Interviewer: A phenylalanine on a loop near the target's N terminus sits surrounded by binder side chains. The target is a bacterial HTH arsR-type domain-containing protein, and the binder is a nanobody, numbered sequentially rather than by an antibody scheme.

Target: MIKSTAQQFPLSESQIALIARALADSRRFRILIQIGDSEQALPCAEVLKVHPVSAATVSHHTKELERAGLIATLREGKYASFMIQREVLHAYARQLMQI

Starting binder: QVQLVESGGGLVQPGGSLRLSCAASGFTFQITSMNWVRQPPGKGLEWVSGIFAGGGITTYADSVEGRFTIIRDNDKKMVYLQMTSLKTEDTAVYYCAKDKKGSSSSPDGTIILESEGQGTQVTVSS

A model of the two together, with the target as the first chain:
């Protein structure tokens, strides 16, 4: 039997700061938008097709997004795919709205 | 096909410790935020703790913060709840839970958490 409950998640001050820093770079934000437009985990190769930056630059940006909790990485062998973590993004936005 | 199997519950005295385990299968664990919820006797389901898939970020209900630690192991597809300084009010059936598909699109940040396992009984009594 499935049981369910509704929950809103609190973020710490340090987590809010990490998210804010991750969102402040315009290239990184555009990468986050692309990842969020995908219903499935977006392969790293798809990010490279859209953004005119090196693979090392994409890796840097996706690591910053992951450290902030905004994306999760699915690793299958040597391939990486990214899934947006809307629960983190929405918790951040909610806490900003409560100031 | 989603399966969440809880274990590790038992009878302990106040002040004691337990570690709960949850084995997960049937979904992409690495990208799924995981939670513990509990149902005290005669009460509804209440959220205890969560761990996000990204960044390893943990959250706790006020009533357990400082006493409980949630842990995930993506390689083993396991979630744990390390409980210490247990109190009689922690008596409940504990379930691990994940986001209901689609609920993460709620603009107010509300997430529907679903449990599918039998749960594991924790009883804190003198």
């Amino acid at each position: 039997m499935i049981k369910s409950t509704a929950q809103q998640f609190p973020l710490s001050e340090s987590q809010i700061a990490l998210i804010a820093r991750a969102l402040a770079d315009s290239r990184r934000f555009r990468i986050l938008i692309q990842i969020g437009d995908s219903e499935q985990a977006l392969p790293c190769a798809e990010v490279l097709k859209v953004h005119p930056v090196s693979a090392a630059t994409v890796s840097h940006h996706t690591k910053e997004l992951e450290r902030a909790g905004l994306i999760a990485t699915l690793r299958e062998g040597k391939y990486a795919s990214f899934m947006i973590q809307r629960e983190v993004l929405h918790a951040y936005a909610r806490q900003l709205m409560q100031i | 096909q989603v399966q969440l199997v809880e274990s590790g519950g038992g009878l302990v005295q106040p002040g004691g410790s337990l570690r709960l385990s949850c084995a997960a299968s049937g979904f992409t664990f690495q990208i799924t935020s995981m939670n513990w919820v509990r149902q005290p006797p005669g009460k509804g389901l209440e959220w205890v703790s969560g761990i996000f898939a990204g960044g390893g970020i943990t959250t706790y209900a006020d009533s357990v913060e400082g006493r409980f630690t949630i842990i995930r192991d993506n390689d083993k597809k396991m979630v744990y709840l390390q409980m210490t300084s247990l109190k009689t009010e922690d008596t409940a059936v504990y379930y691990c839970a994940k986001d209901k598909k689609g609920s993460s699109s709620s603009p107010d940040g509300t997430i529907i958490l679903e449990s599918e396992g039998q749960g594991t009984q924790v009883t804190v009594s003198s």

How do they meet?

Designer: That phenylalanine, F9, touches binder N35, W47, F52, I111 and L113. Binder residues 111 to 115 pair backbone to backbone with the target's N-terminal strand, while binder I31 rests on a separate strand surface. Every structure and binding change here is a computational prediction, not an observation.

Interviewer: Each round modifies the incumbent, the best binder so far. Does S33→Y favour or disfavour binding?

Designer: It strongly disfavours predicted binding. Binder S33 hydrogen-bonds to target E87, whereas the variant cannot be placed reliably. Tyrosine keeps a hydroxyl, but its ring is probably too large for this space.

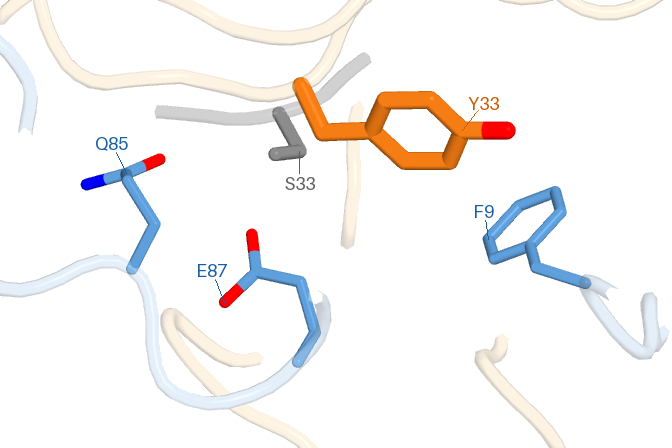
S33→Y beside target F9, Q85 and E87, with the old side chain gray, the new one orange and target residues blue. Here and below, any dashes link polar atoms that lie close in one sampled model; the text goes by what most predictions agree on, which may be fewer bonds.

Interviewer: Predict the consequence of D108→S for target engagement.

Designer: No real change is predicted, so the incumbent stays. Both residues hydrogen-bond to target Q8 through their backbone, which may explain why the carboxylate is dispensable. Binder L113 loses contact with target F9 at no evident cost.

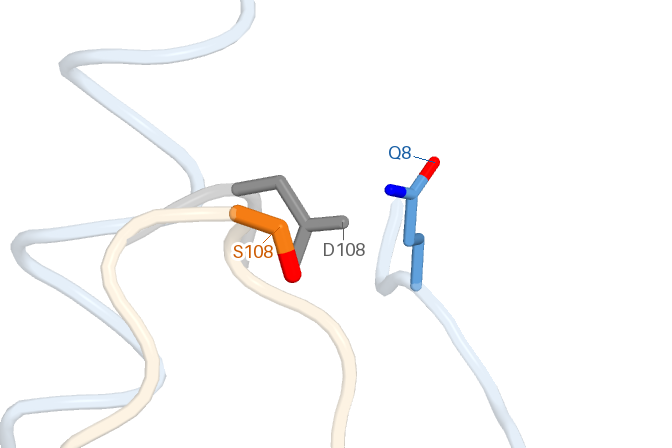
D108→S beside target Q8.

Interviewer: Does I31→V/L113→I improve modelled affinity?

Designer: No, predicted affinity drops. Binder V31 still touches target A72 and M83, but loses isoleucine's contact with L74 and its backbone hydrogen bond to Q85. Binder I113 keeps the strand pairing but no longer nestles against target T5. Either substitution could be responsible for the looser fit.

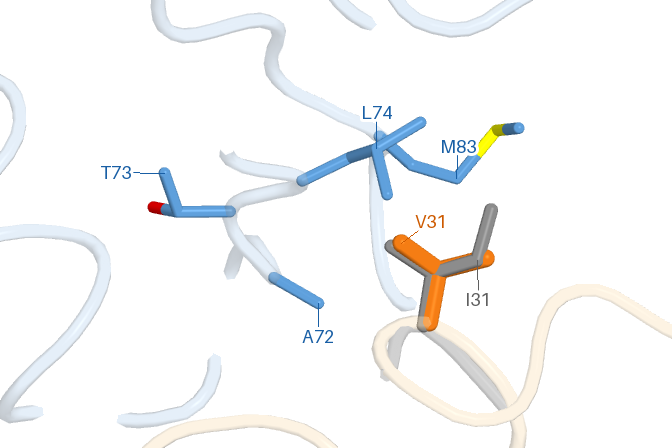
I31→V beside target A72, L74 and M83.

Interviewer: Rate D108→G/L113→H: helps, hurts, or neutral?

Designer: It hurts modelled binding. Both positions keep their backbone hydrogen bonds, but histidine loses leucine's contact with target Q7. Hydrogen bonds from binder I31 to target Q85 and binder T110 to target Q8 also disappear. A more polar residue near target F9 or a more flexible loop could be to blame.

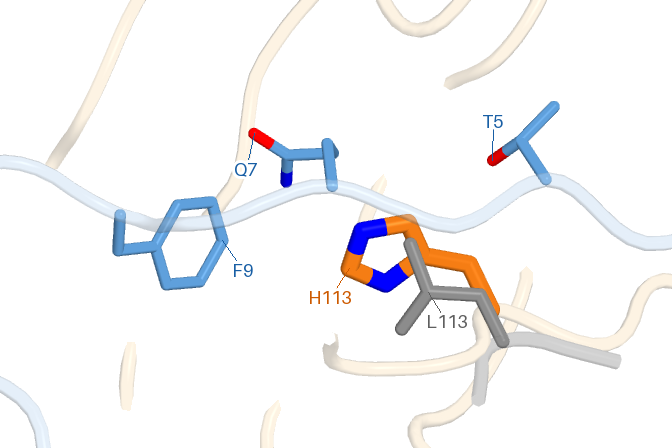
L113→H beside target T5, Q7 and F9.

Interviewer: Is the target predicted to be bound less tightly after A53→I/P107→R?

Designer: Yes, far less tightly, by prediction. Binder A53 only grazes target A72 and Q85, as binder P107 does target H90, and the variant has no dependable binding geometry. Isoleucine may crowd its neighbours, or replacing proline may loosen the loop.

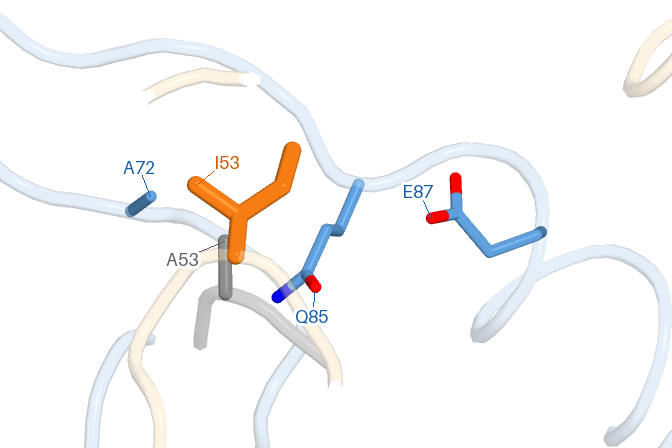
A53→I beside target A72, Q85 and E87.

Interviewer: Would the A53→Y/G55→H variant be predicted to bind less well than the incumbent?

Designer: Yes, much weaker binding is predicted. Binder G55 shares a backbone hydrogen bond with E66 on a target helix, and binder A53 lies just at the target's surface. With rings at both positions, no convincing complex emerges. This turn may approach too closely to accommodate them.

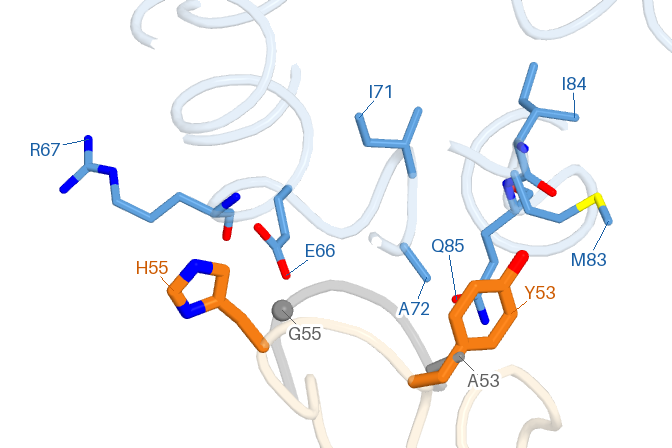
A53→Y/G55→H beside target E66, R67, A72 and Q85.

Interviewer: Comment on whether G54→T favours or disfavours binding.

Designer: It heavily disfavours computed binding. Glycine skims the target around E66, G69 and A72, while threonine presses against E66 and A72. Meanwhile binder Q30, S106 and D108 lose their hydrogen bonds to target R75, H90 and Q8, respectively. The added bulk plausibly shifts the binder, gaining local contact at a price elsewhere.

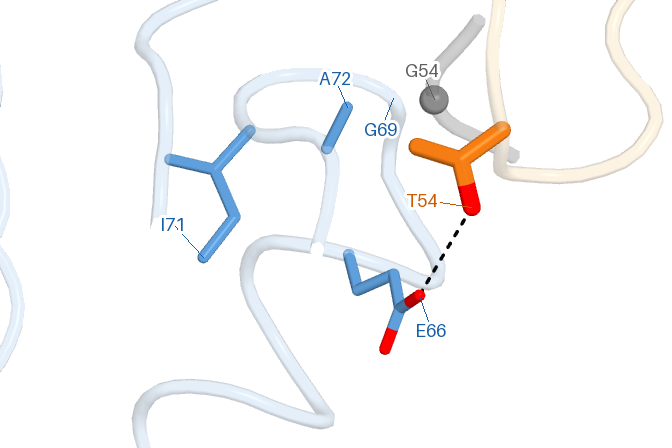
G54→T beside target E66, G69, I71 and A72.

Interviewer: What does I31→F/G54→L do to engagement?

Designer: Much weaker engagement is expected. Binder I31 fits against target A72, L74 and M83, but the variant finds no clear placement. Leucine may repeat threonine's trouble at 54, though phenylalanine's share cannot be separated.

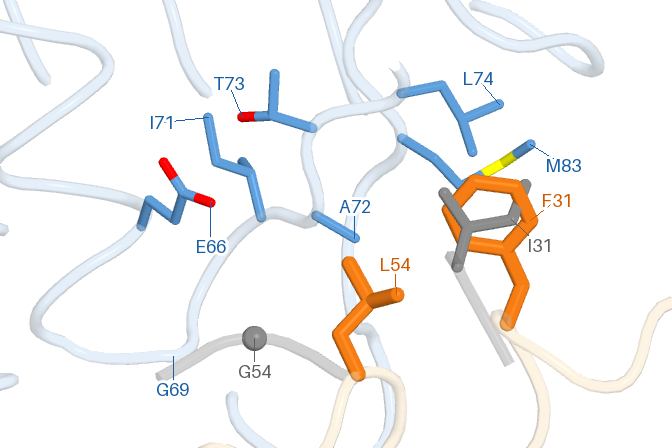
I31→F/G54→L beside target E66, A72, L74 and M83.

Interviewer: Tell me whether I112→T improves predicted affinity.

Designer: No, computed affinity falls. Binder I112 lies against target A6, whereas threonine only brushes S4 and T5. Binder L45 and Y95 also lose contact with target T5 and K3, respectively. Both side chains tried at 112 are beta-branched and suit strands, so isoleucine's larger nonpolar surface is probably what matters.

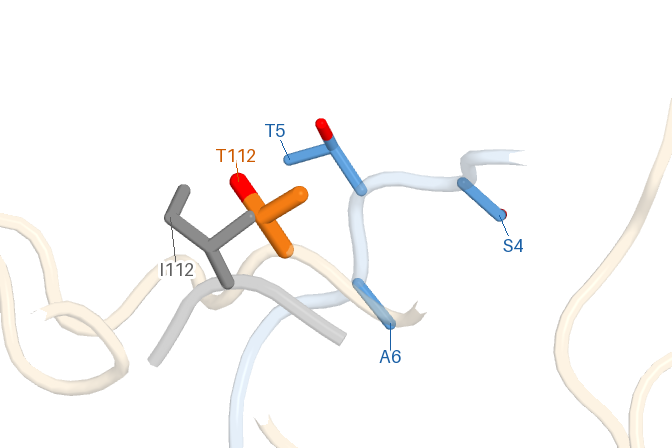
I112→T beside target S4, T5 and A6.

Interviewer: Does F52→V help, hurt, or make no difference?

Designer: It hurts predicted binding. The binder's ring spans target F9, E87 and V88, while valine reaches only F9. Binder I57 picks up contacts with target F9 and L11, but these apparently cannot replace a broad aromatic face.

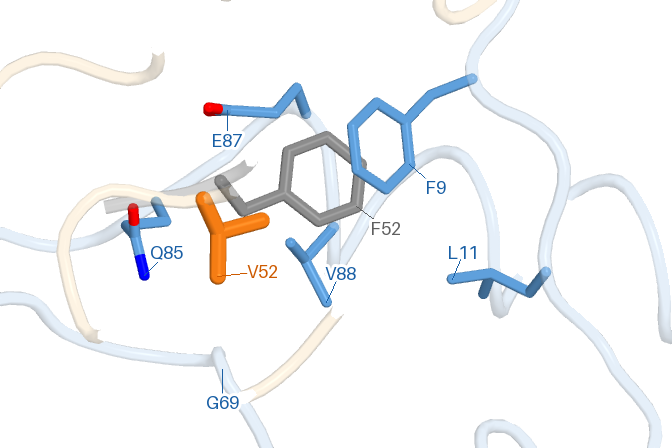
F52→V beside target F9, E87 and V88.

Interviewer: Is the target expected to be held less tightly after I31→Y?

Designer: Yes, a far looser hold is predicted. Isoleucine's fit against target A72, L74 and M83 gives way to an uncertain arrangement. This substitution stands alone, suggesting that the nonpolar patch copes poorly with a long, hydroxyl-tipped ring.

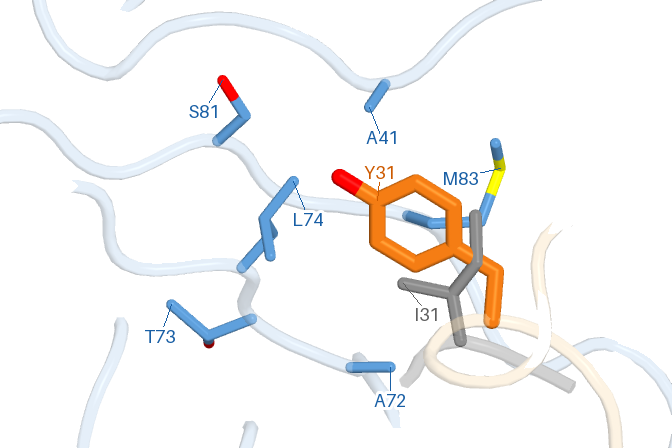
I31→Y beside target A72, L74 and M83.

Interviewer: Would the G55→P/L113→F variant be expected to bind less well than the incumbent?

Designer: Yes, much weaker binding is expected. Proline loses glycine's backbone hydrogen bond with target E66 and makes no lasting contact. Binder F113 retains leucine's contacts with target T5, Q7 and F9. Suspicion falls on proline, which lacks an amide hydrogen and restricts the turn, but the pair does not isolate it.

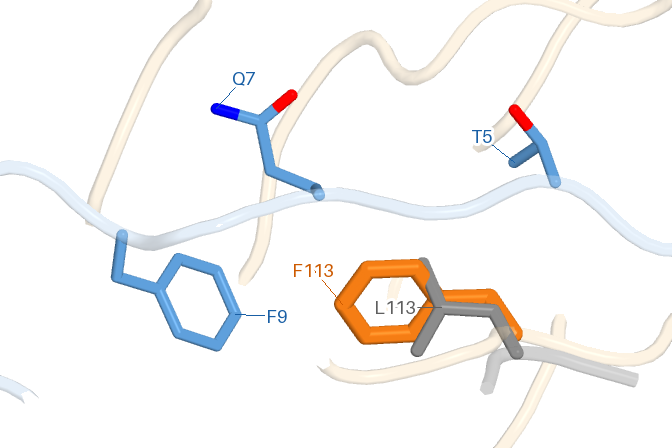
L113→F beside target T5, Q7 and F9.

Interviewer: Does A53→L/D108→Y favour or disfavour binding?

Designer: It strongly disfavours modelled binding. The incumbent has A53 lightly touching target A72 and Q85, and D108 bonded to target Q8; the variant's contacts cannot be assigned with confidence. Crowding at 53 would fit the earlier rounds, although each has a second substitution.

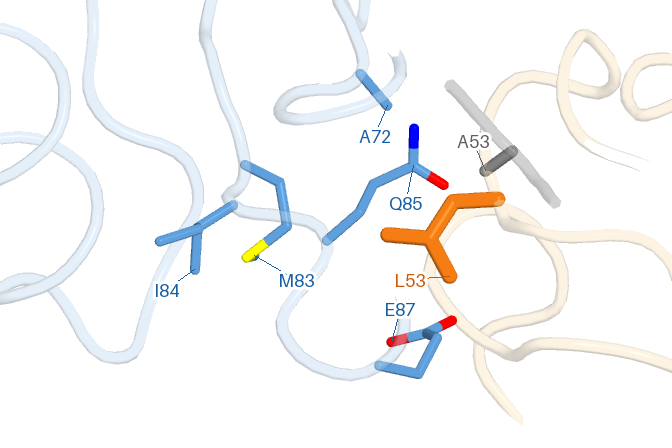
A53→L beside target A72, M83, Q85 and E87.

Interviewer: Predict the consequence of D108→W/I111→E for engagement.

Designer: Stronger engagement is predicted, and this becomes the incumbent. Tryptophan keeps the backbone bond to target Q8 and reaches M97, a flexible nonpolar partner for its ring. Binder P107 settles against H90 and A93 on the same target helix. Binder E111 preserves isoleucine's backbone pairing with target Q7 and contacts with F9 and E87, but puts a negative charge near E87. The new helix contacts may outweigh that repulsion, though neither substitution can be credited alone.

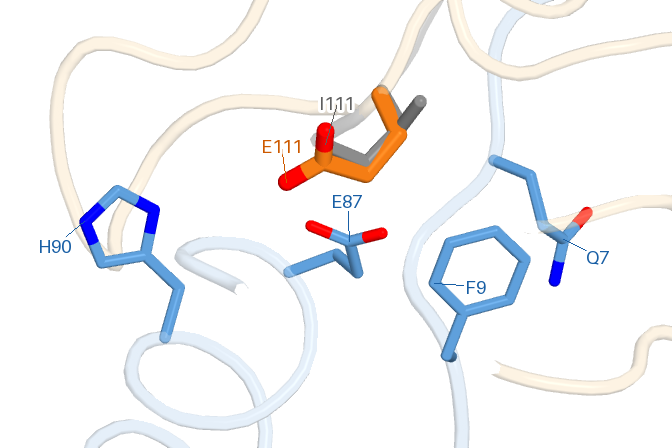
I111→E beside target Q7, F9, E87 and H90.

Interviewer: Does I57→N improve this incumbent's computed affinity?

Designer: Yes, predicted affinity improves greatly, and N57 is carried forward with W108 and E111. Asparagine keeps isoleucine's contact with target Q15 and adds a hydrogen bond to the backbone of target R67. Binder F52 now also reaches Q15, and binder T59 bonds to the backbone of target P10. The amide likely satisfies a polar group that isoleucine cannot, helping its neighbours settle.

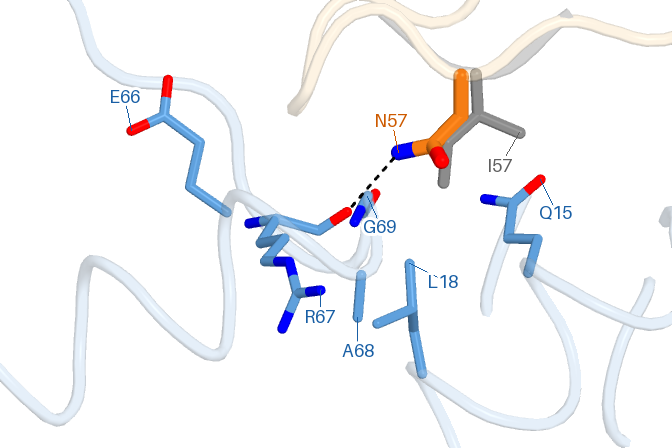
I57→N beside target Q15, L18, R67 and A68.

Interviewer: Rate Q30→I/I112→V: helps, hurts, or neutral?

Designer: It badly hurts predicted binding. Binder Q30 touches target L74 and hydrogen-bonds to the backbone of R75, while binder I112 covers target A6. The variant yields no trustworthy complex. Isoleucine cannot make glutamine's side-chain bond, and valine offers less nonpolar surface at 112, so both may contribute.

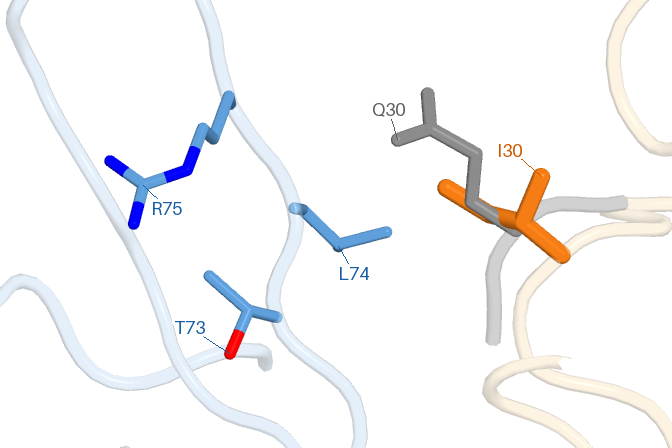
Q30→I beside target T73, L74 and R75.

Interviewer: Is the target predicted to be bound less tightly after A53→N/E111→V?

Designer: Yes, far less tightly in the model. Binder A53 still grazes target A72 and Q85 in the incumbent, and E111 pairs with target Q7, but the variant's position is unresolved. Valine resembles the isoleucine previously accommodated at 111, so enlarging 53 seems the likelier cause.

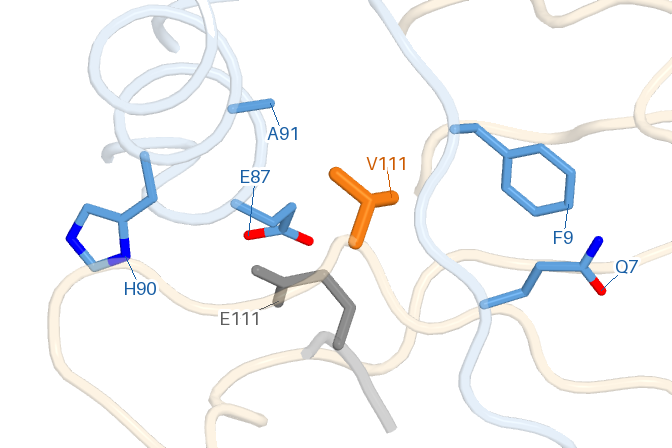
E111→V beside target Q7, F9, E87 and H90.

Interviewer: Which design is best overall?

Designer: The one carrying I57→N/D108→W/I111→E. It is predicted to bind far better than the starting design, with a confidently modelled interface.

Final binder: QVQLVESGGGLVQPGGSLRLSCAASGFTFQITSMNWVRQPPGKGLEWVSGIFAGGGNTTYADSVEGRFTIIRDNDKKMVYLQMTSLKTEDTAVYYCAKDKKGSSSSPWGTEILESEGQGTQVTVSS

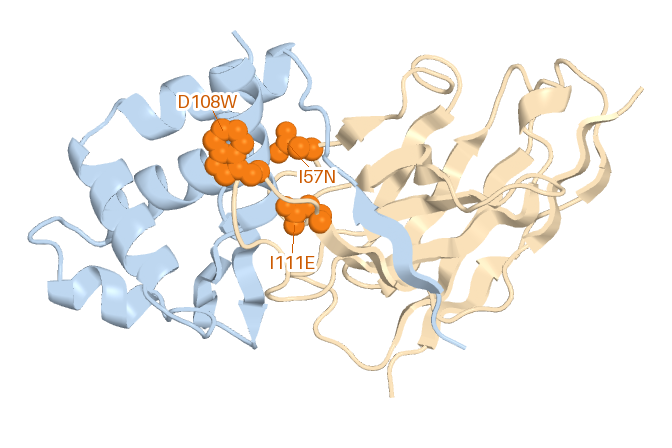
The whole final complex, with the target pale blue, the binder pale orange and the side chains from I57→N/D108→W/I111→E as orange spheres.

Interviewer: What does this target want from a binder?

Designer: The predictions favour backbone pairing of binder 111, 113 and 115 with target Q7, T5 and K3, supported by nonpolar I112 and L113. They favour aromatic cover for target F9 from binder W47 and F52, and isoleucine at 31 against target A72, L74 and M83. Polar side chains suit positions with a hydrogen-bond partner: binder Q30 and N57 for the backbones of target R75 and R67, and small S33 for target E87. Tryptophan at 108, reaching target M97, is favoured together with glutamate at 111.

They disfavour tyrosine at binder 31 or 33, trimming F52 to valine, and making 112 smaller and polar. Every variant that enlarges binder A53, G54 or G55 is predicted to bind far worse, although only G54→T is examined alone. Light contact there need not mean spare room, and the predictions favour keeping that turn small.